Client: A lysine-proline pair catches my eye here: the conserved lysine of a response regulator, sitting in a loop. The target is the two-component response regulator ARR22 from Phaseoleae.

Target sequence: MEGQSSNKRKAIAEPEWDYEFSALVVEEDADVRMAHKEILTLVGARTCDTVGNGQEAVNLHLNGKTFDLILMDFDMPGGDGFVTTNKLRSMGVHSLILSVSGPCSQDTVQRFLKEIPIDGHYIKPLTVQMLQEALQKLNLKP

Starting binder, 66 residues: MSKKQRLRFTRWMITRTSDLKKTIEKALKKLIAAGDSSKKAKREIRNSRLTIRVFKKLLKRLRKRI

Co-folded model of the target and the binder:
């Protein structure tokens, strides 16, 4: 009966899923990168690593790091997010990849989902609500 | 981001934060008017408040860079 006091603030707002996860944020802007790390922590990420470009993301994986979820910035120059996503998939990385961008048309979003091996796309910056709902949908096998 | 991109993103962030405040206001009205203890409305309020805290920090940092 002792766990109640340590979780008092979250007792009325507990996550709808019973799942802790590791996350990677790939984002060139340091302030947006830290904001997304904070949002992921609030939704329950056990760990959250951050990198500033696609090559750094690849290097983490080459060094044996693995992640359940990757937030991939699609606004990085030269299509770095697209290239990195395809590279990671070619390396056998099966993480959930959620891409993020500034505002774009629904046709652009549908093209991303069709042509790039991502699991979803969102307009940045993410909210706690949006991310919680995305993780709930994607985490259907606890 | 370029300076122009940061300015556009900052204005977008102000709009997003205002929308979250309106979301909280609407959800509170539903709980009060209906006597409703909806888990959905309570979750929406909590998540929006948490998000506003993060967005305010981000806004402060972006404004210092402009």
């Amino acid at each position: 009966m002792e766990g109640q006091s340590s979780n008092k603030r979250k007792a009325i707002a507990e996550p709808e899923w019973d799942y802790e996860f590791s996350a990677l944020v790939v984002e060139e802007d340091a302030d947006v990168r830290m904001a997304h790390k904070e949002i992921l922590t609030l939704v329950g990420a056990r760990t959250c690593d951050t990198v500033g470009n696609g090559q750094e993301a690849v290097n983490l994986h080459l060094n044996g790091k693995t992640f359940d979820l990757i937030l991939m910035d699609f606004d990085m120059p030269g299509g770095d997010g697209f290239v990195t996503t395809n590279k990671l998939r070619s390396m056998g990385v099966h993480s959930l990849i959620l891409s993020v961008s500034g505002p774009c048309s629904q046709d652009t979003v549908q093209r991303f989902l069709k042509e790039i091996p991502i699991d979803g796309h969102y307009i940045k910056p993410l909210t706690v609500q949006m991310l919680q709902e995305a993780l709930q949908k994607l985490n259907l096998k606890p | 981001m370029s300076k122009k991109q940061r300015l556009r993103f900052t204005r977008w962030m102000i709009t997003r934060t205002s929308d979250l405040k309106k979301t909280i206001e609407k959800a509170l009205k539903k709980l009060i008017a209906a006597g409703d203890s909806s888990k959905k409305a309570k979750r929406e309020i909590r998540n929006s408040r948490l998000t506003i805290r993060v967005f305010k920090k981000l806004l402060k940092r972006l404004r210092k860079r402009i």

How does this binder meet that pair?

Consultant: With two helices. The pair is the target's Lys124 and Pro125. From the binder's helix 1, Phe9, Trp12, Met13 and Arg16 gather around it. Helix 2 lies along the target's helices: Val54 and Leu58 pack among Val32, Ala35 and Ile39, while Lys57 and Arg65 pair with the acids Glu38, Asp29 and Asp31. The structures and the binding outcomes alike are computed, not measured.

Client: Trial 1 makes two mutations in the starting design, lysine 29 to arginine in helix 1 and threonine 51 to asparagine in helix 2. Has binding to the target improved over the incumbent?

Consultant: No, predicted binding has declined. Residue 29 has no steady target contact in either form. Asn51 keeps Thr51's hydrogen bond to the backbone of the target's Val128 and adds one to Gln129. Meanwhile the binder's Asn47 loses its own bond to Gln129, Phe9 leaves Pro125 and Trp12 leaves Ile123. Those losses may outweigh the gain, but the contacts don't settle it. The start remains the incumbent.

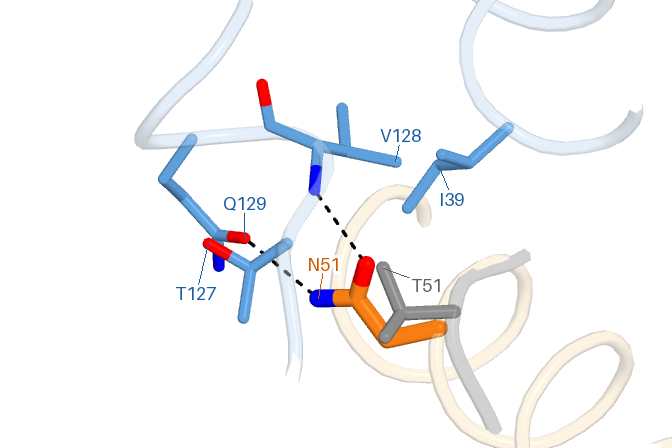
Threonine 51 to asparagine, with the old side chain in gray, the new one in orange and the target's Ile39, Thr127, Val128 and Gln129 in blue. Throughout, dashed lines are the polar contacts of just the one model drawn; the description keeps to bonds found in a majority of the models.

Client: Trial 2 mutates helix 2 twice, arginine 43 to glutamine and phenylalanine 55 to lysine. True or false: this strengthens binding to the target?

Consultant: False; predicted binding gets much weaker, and the model finds no dependable placement for the binder. In the incumbent, Phe55 packs against the target's Pro125, Leu126 and Thr127, while Arg43 only grazes Gln129 and Gln132. A charged lysine probably suits that largely greasy spot poorly, though the two mutations are not separated. The start stays in place.

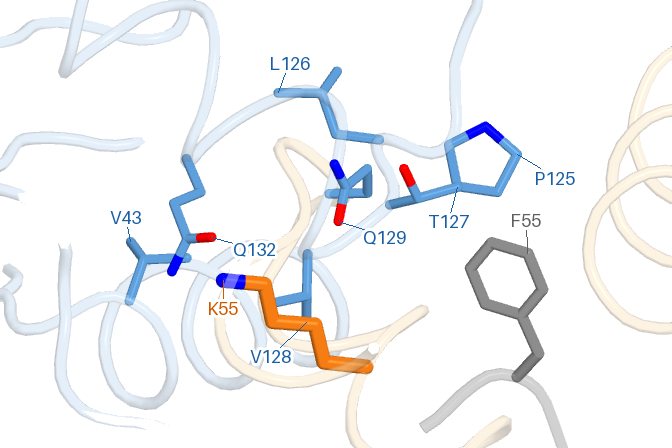
Phenylalanine 55 to lysine, laid onto the earlier design's pose, near the target's Val43, Pro125, Leu126, Thr127, Val128, Gln129 and Gln132.

Client: Trial 3 returns to threonine 51 to asparagine, now with aspartate 19 to glutamate in helix 1. Does the pair retain, exceed or fall short of the incumbent's binding?

Consultant: It exceeds it, by prediction. Asn51 again bonds to the backbone of Val128 and packs on Thr127 and Val128. Residue 19 touches nothing steadily, before or after. Around them, Phe9 gains Asp29, Trp12 gains Gly102 and Met13 gains Lys124, but Trp12 gives up its hydrogen bond to the backbone of Lys124. Since the same asparagine accompanies a decline in trial 1, it can't take the credit alone, and the contacts don't explain the difference. Glu19 and Asn51 carry forward.

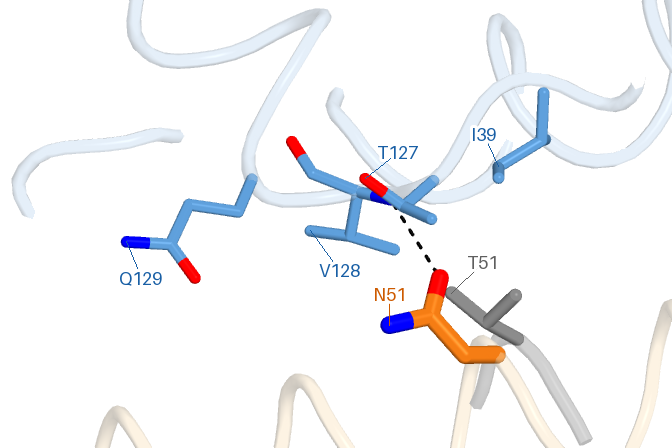
Threonine 51 to asparagine beside the target's Ile39, Thr127, Val128 and Gln129.

Client: Trial 4 puts serine 48 to histidine and leucine 50 to glycine, both in helix 2, into that new incumbent. Has binding improved?

Consultant: Yes, predicted binding has improved. Ser48 has no steady contact, whereas His48 forms a hydrogen bond with the target's Gln129. Leu50 packs on Leu42 and Val128; Gly50, with no side chain to offer, merely brushes Leu42. The new polar contact may help, but nothing here shows which mutation matters, or whether the glycine is a benefit or a tolerated cost. Both join Glu19 and Asn51 in the incumbent.

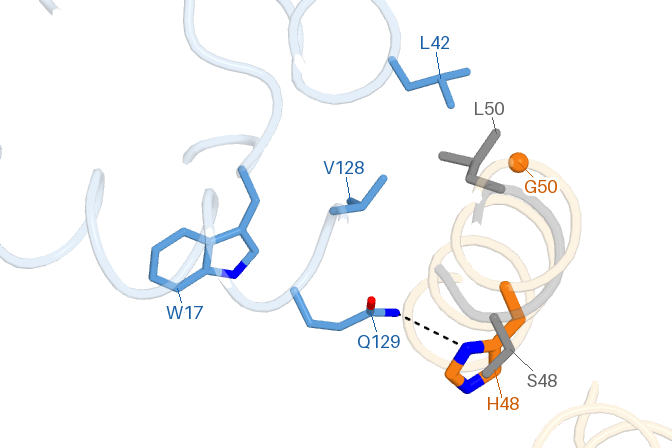
Serine 48 to histidine and leucine 50 to glycine, with the target's Trp17, Leu42, Val128 and Gln129.

Client: Trial 5 combines tryptophan 12 to phenylalanine in helix 1 with lysine 57 to asparagine in helix 2. True or false: binding gets stronger?

Consultant: False; predicted binding is essentially unchanged. Phe12 packs on the same target residues as Trp12: Gly102, Pro103 and Ile123. Asn57 loses the salt bridge that Lys57 makes with Glu38. The likely reading is that a smaller aromatic ring still serves at 12, and that the Glu38 pairing is dispensable in this setting. The incumbent stays.

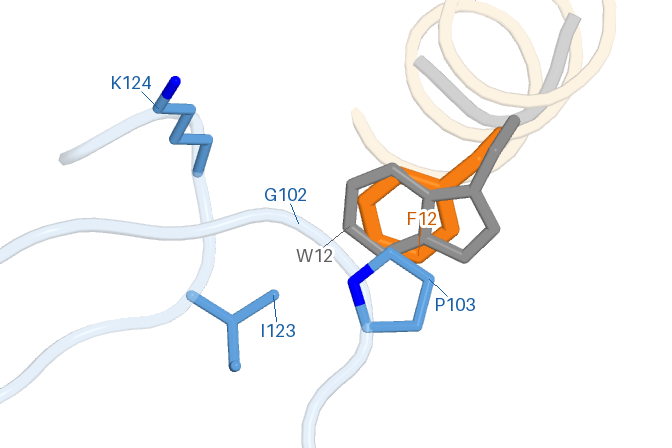
Tryptophan 12 to phenylalanine near the target's Gly102, Pro103, Ile123 and Lys124.

Client: Trial 6 swaps methionine 13 to phenylalanine in helix 1 and phenylalanine 55 to methionine in helix 2. Against the incumbent, does it retain, exceed or fall short?

Consultant: It falls short in the prediction. Phe13 holds Met13's contacts with Lys124 and Pro125 and adds Val32. Its neighbor Phe9, however, loses Asp29, Val32 and Lys124, and Met55 only skims Pro125 and Thr127, where Phe55 packs firmly. Lost packing at 9 and 55 plausibly costs more than Phe13 brings. The incumbent is unchanged.

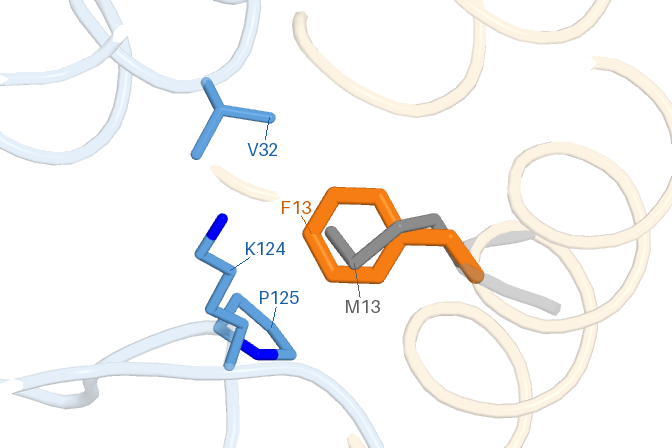
Methionine 13 to phenylalanine with the target's Val32, Lys124 and Pro125.

Client: Trial 7 takes arginine 16 to tyrosine in helix 1 and asparagine 51 to histidine in helix 2. Is binding better than the incumbent's?

Consultant: No, predicted binding has declined, and by a wide margin. The binder also settles in a different pose. Arg16 had packed on Ile123 and bonded to the backbone of Lys124; Tyr16 instead meets Thr127 and the backbone of Val128. His51 leaves Thr127, Val128 and Gln129 for Glu38, Thr41 and Leu42. Losing arginine's long, charged side chain may contribute, but the mutations can't be untangled. Neither is kept.

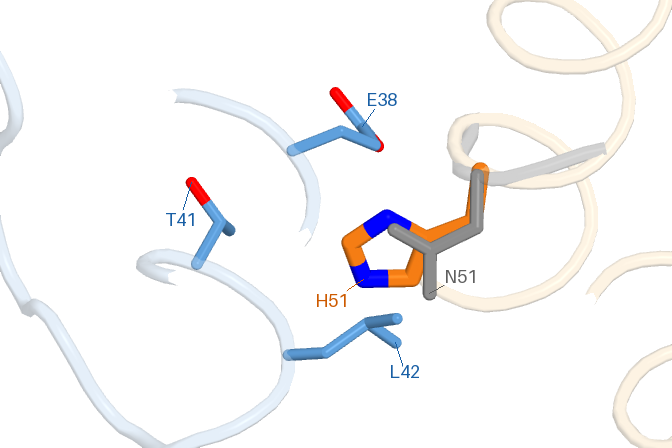
Asparagine 51 to histidine, the old binder laid onto the new pose, with the target's Glu38, Thr41 and Leu42.

Client: Trial 8 removes two charges from helix 2: arginine 43 to serine and arginine 53 to isoleucine. True or false: this strengthens binding?

Consultant: False; the model puts binding at about the same level. Arg43 has a salt bridge with the target's Glu16 that small, uncharged Ser43 cannot make. Arg53 scarcely reaches Leu42, and Ile53 has no steady contact. Asn47 gains a hydrogen bond to Gln132, which may offset part of the loss. The incumbent holds.

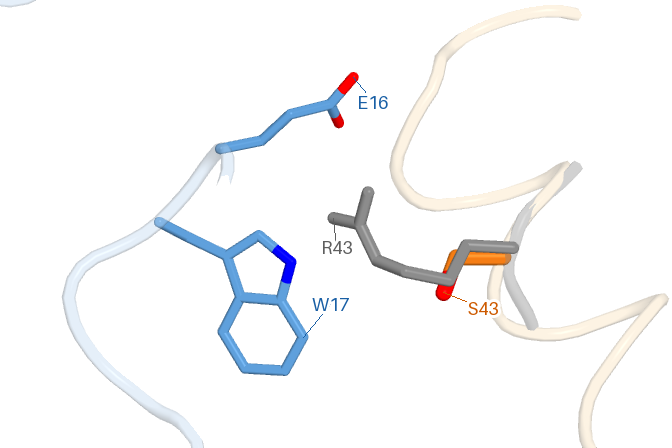
Arginine 43 to serine near the target's Glu16 and Trp17.

Client: Trial 9 trims leucine 58 to alanine and changes arginine 65 to lysine, both in helix 2. Retains, exceeds or falls short?

Consultant: It falls short of the incumbent, by prediction. Leu58 packs on the target's Asp31 and Ala35; the smaller Ala58 just brushes Ala35. Lys65 keeps both of Arg65's salt bridges, with Asp29 and Asp31. The lost bulk at 58 is therefore the likelier cause, even though the binder's Leu62 moves onto Asp31. The incumbent remains.

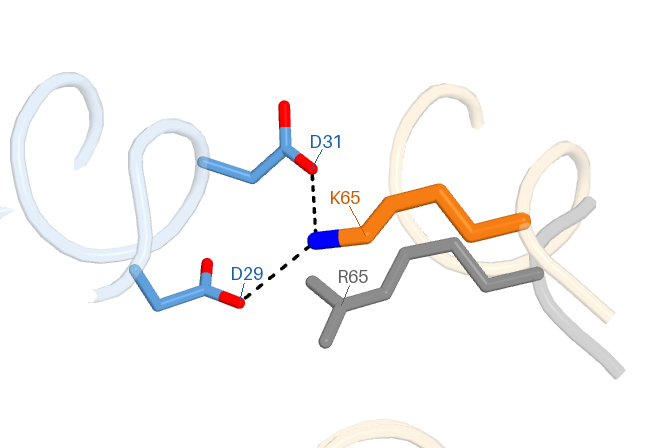
Arginine 65 to lysine facing the target's Asp29 and Asp31.

Client: Trial 10 changes asparagine 47 to glycine and lysine 57 to arginine in helix 2. Has binding improved on the incumbent?

Consultant: No, predicted binding is on a par. Asn47 packs on Val128, which Gly47 hardly reaches. Arg57 preserves the salt bridge with Glu38, as its matching positive charge would suggest, though it no longer packs there. His48 also drops its bond to Gln129. These small losses leave no visible mark on the outcome, and the incumbent continues.

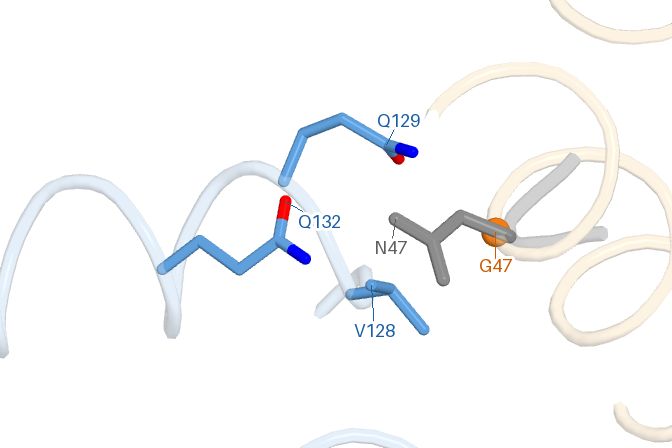
Asparagine 47 to glycine near the target's Val128, Gln129 and Gln132.

Client: Trial 11 pairs lysine 57 to arginine with arginine 65 to lysine, again in helix 2. True or false: binding improves?

Consultant: False; predicted binding is essentially unchanged. Arg57 still pairs with Glu38, and Lys65 with Asp29 and Asp31. Each swap keeps the positive charge, which probably explains the tie. It also strengthens the suspicion that Ala58, not Lys65, lies behind trial 9's decline. The incumbent stays.

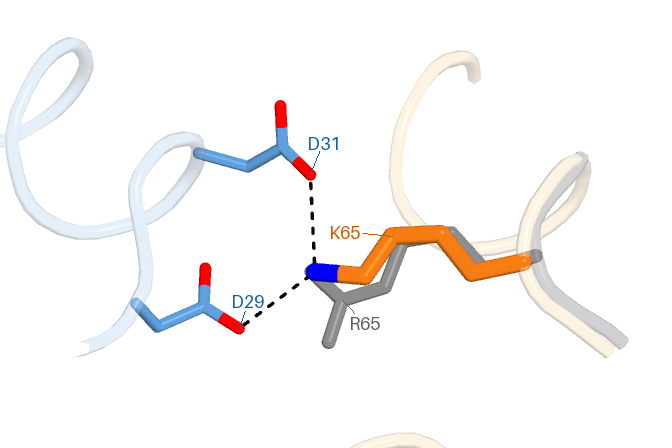
Arginine 65 to lysine with the target's Asp29 and Asp31.

Client: Trial 12 turns arginine 43 to tyrosine and arginine 61 to asparagine, at two points along helix 2. How does it compare with the incumbent?

Consultant: It retains the incumbent's predicted binding. Tyr43 trades the salt bridge with Glu16 for packing on the neighboring Trp17, a reasonable exchange for an aromatic ring. Asn61 replaces Arg61's salt bridge to Asp31 with a hydrogen bond. Phe9 loses Asp29 and Val32 along the way, with no net effect. Neither mutation is adopted.

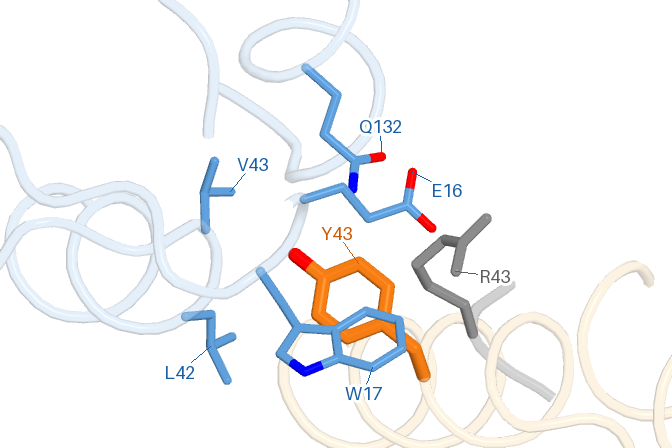
Arginine 43 to tyrosine with the target's Glu16, Trp17, Leu42, Val43 and Gln132.

Client: Trial 13 enlarges phenylalanine 9 to tryptophan in helix 1 and changes arginine 46 to histidine in helix 2. Is binding improved?

Consultant: No, predicted binding is on a par. Trp9 still packs on Asp29 and Val32. It gives up Lys124 but gains a hydrogen bond to the target's Asp75, so the exchange may balance out. Arg46 has no steady contact, and His46 only grazes Leu42. The incumbent is unchanged.

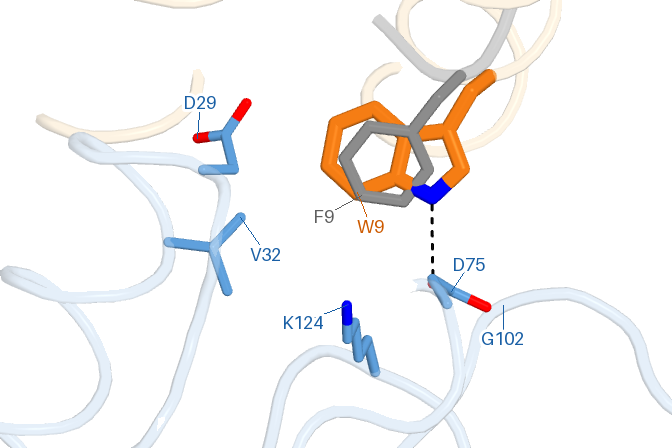
Phenylalanine 9 to tryptophan near the target's Asp29, Val32, Asp75, Gly102 and Lys124.

Client: Trial 14 tests histidine 48 to asparagine and arginine 65 to glutamine in helix 2. True or false: binding is strengthened?

Consultant: False; the prediction shows no real change. Asn48 keeps the hydrogen bond to Gln129. Gln65 is uncharged, yet it still hydrogen-bonds to Asp29 and Asp31 in place of the salt bridges. Polar groups seem to be enough at both positions. The incumbent keeps His48 and Arg65.

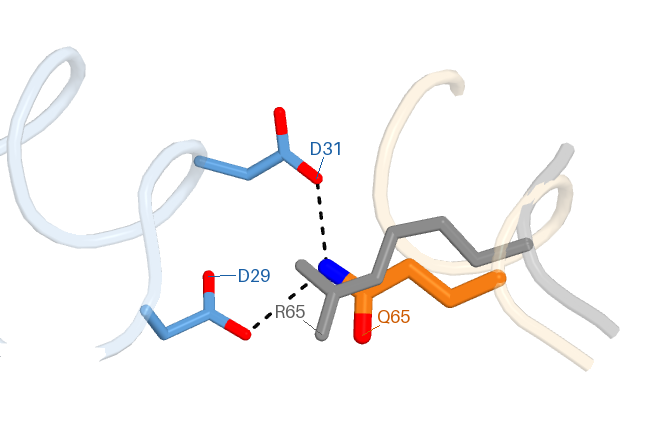
Arginine 65 to glutamine beside the target's Asp29 and Asp31.

Client: Trial 15 alters helix 1 twice, arginine 16 to serine and leucine 20 to aspartate. Retains, exceeds or falls short?

Consultant: It falls far short in the prediction, and no trustworthy pose emerges. Arg16 reaches Ile123 and the backbone of Lys124; Ser16 is much shorter. Leu20 packs on Pro125 and Thr127, where a charged aspartate probably fits badly. Either mutation could be responsible, or both. The incumbent stands.

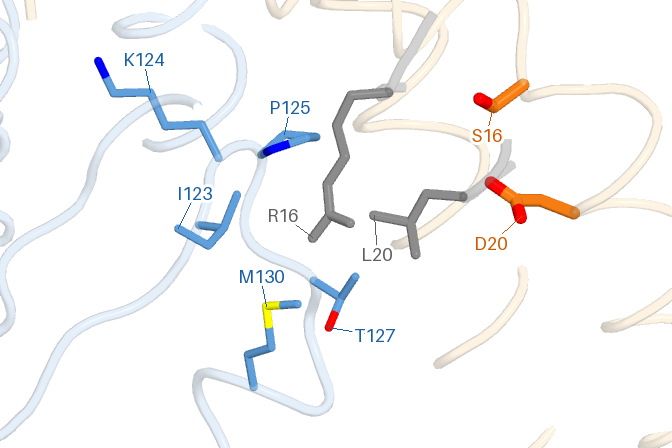
Arginine 16 to serine and leucine 20 to aspartate, laid onto the earlier pose, with the target's Ile123, Lys124, Pro125, Thr127 and Met130.

Client: Trial 16 has asparagine 47 to aspartate and arginine 61 to histidine in helix 2. Does binding improve?

Consultant: No, predicted binding is on a par. Asp47 still packs on Val128 and gains a hydrogen bond to Gln132. His61 stays against Asp31 without Arg61's salt bridge. Phe9 loses Asp29, and His48 loses Gln129. The gain and the losses may roughly cancel, so the incumbent remains.

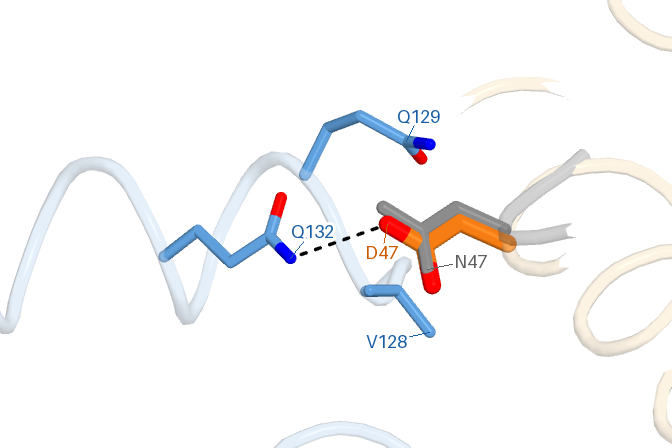
Asparagine 47 to aspartate with the target's Val128, Gln129 and Gln132.

Client: Trial 17 changes arginine 16 to aspartate in helix 1 and arginine 46 to asparagine in helix 2. True or false: this strengthens binding?

Consultant: False; predicted binding gets far weaker, and the pose shifts. Asp16 ends up at the target's Cys104, Ser105 and Thr108, with new hydrogen bonds but without Arg16's contacts at Ile123 and Lys124. Residue 46 touches nothing steadily in either form, so reversing the charge at 16 is the likelier cause. The incumbent is kept.

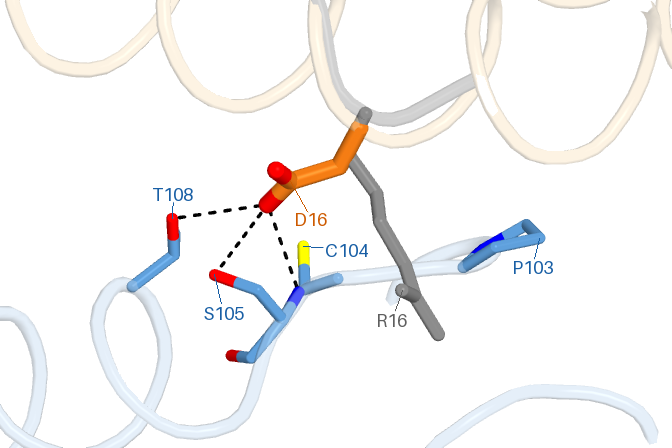
Arginine 16 to aspartate, the old binder laid onto the new pose, near the target's Pro103, Cys104, Ser105 and Thr108.

Client: Trial 18 converts leucine 58 and arginine 61, both in helix 2, to asparagine. Where does it land against the incumbent?

Consultant: It falls short, by prediction. Asn58 keeps Ala35 but loses Asp31, and Asn61 packs on Asp31 without the salt bridge. Met13 also leaves Pro125. Asparagine 61 appears in trial 12 without a decline, so the polar residue at 58 is the stronger suspect. The incumbent does not change.

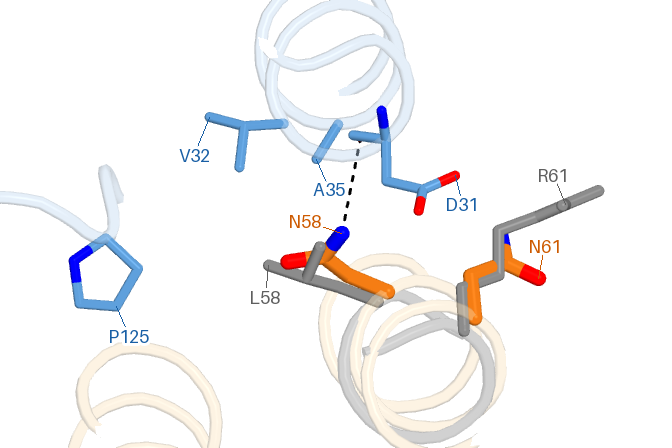
Leucine 58 and arginine 61 to asparagine, with the target's Asp31, Val32, Ala35 and Pro125.

Client: Which design is best overall, then?

Consultant: The one from trial 4, carrying Glu19, His48, Gly50 and Asn51. Its predicted binding is far better than the start's.

Final design: MSKKQRLRFTRWMITRTSELKKTIEKALKKLIAAGDSSKKAKREIRNHRGNIRVFKKLLKRLRKRI

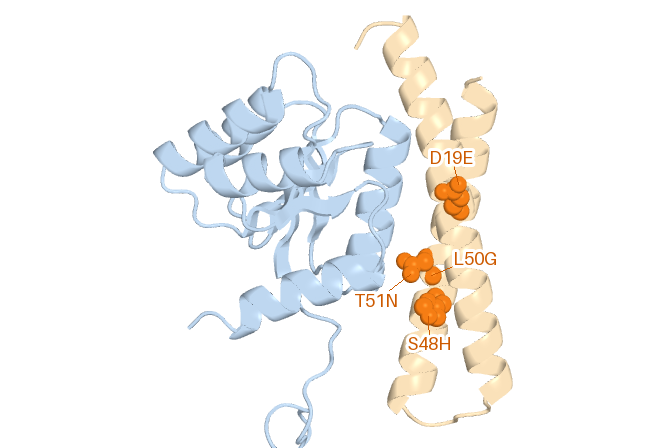
The whole final complex, target in pale blue and binder in pale orange, with the side chains that differ from the start as orange spheres.

Client: What does this target want from a binder?

Consultant: Around Lys124 and Pro125, the predictions favor arginine at 16: tyrosine, serine and aspartate all come with large declines, though always beside a second mutation. They favor phenylalanine at 55, where lysine and methionine both accompany losses, and an aromatic at 9 and 12, where phenylalanine and tryptophan seem interchangeable. Leucine at 20 looks sensible, but its one replacement, aspartate, is tested only alongside a change at 16.

Against the target's helices, they favor leucine at 58; alanine and asparagine both coincide with declines. Near Asp29, Asp31 and Glu38, positive or polar side chains at 57, 61 and 65 suit the acids, and no single salt bridge proves essential. Positions 43 and 47 tolerate varied replacements. At 48, histidine and asparagine both reach Gln129. Asparagine at 51 belongs to the best design, but its own contribution is unsettled, as is that of glycine at 50.

What to avoid is charge in the greasy contacts around Pro125, loss of bulk at 58, and any replacement of Arg16 that gives up its hold beside Lys124.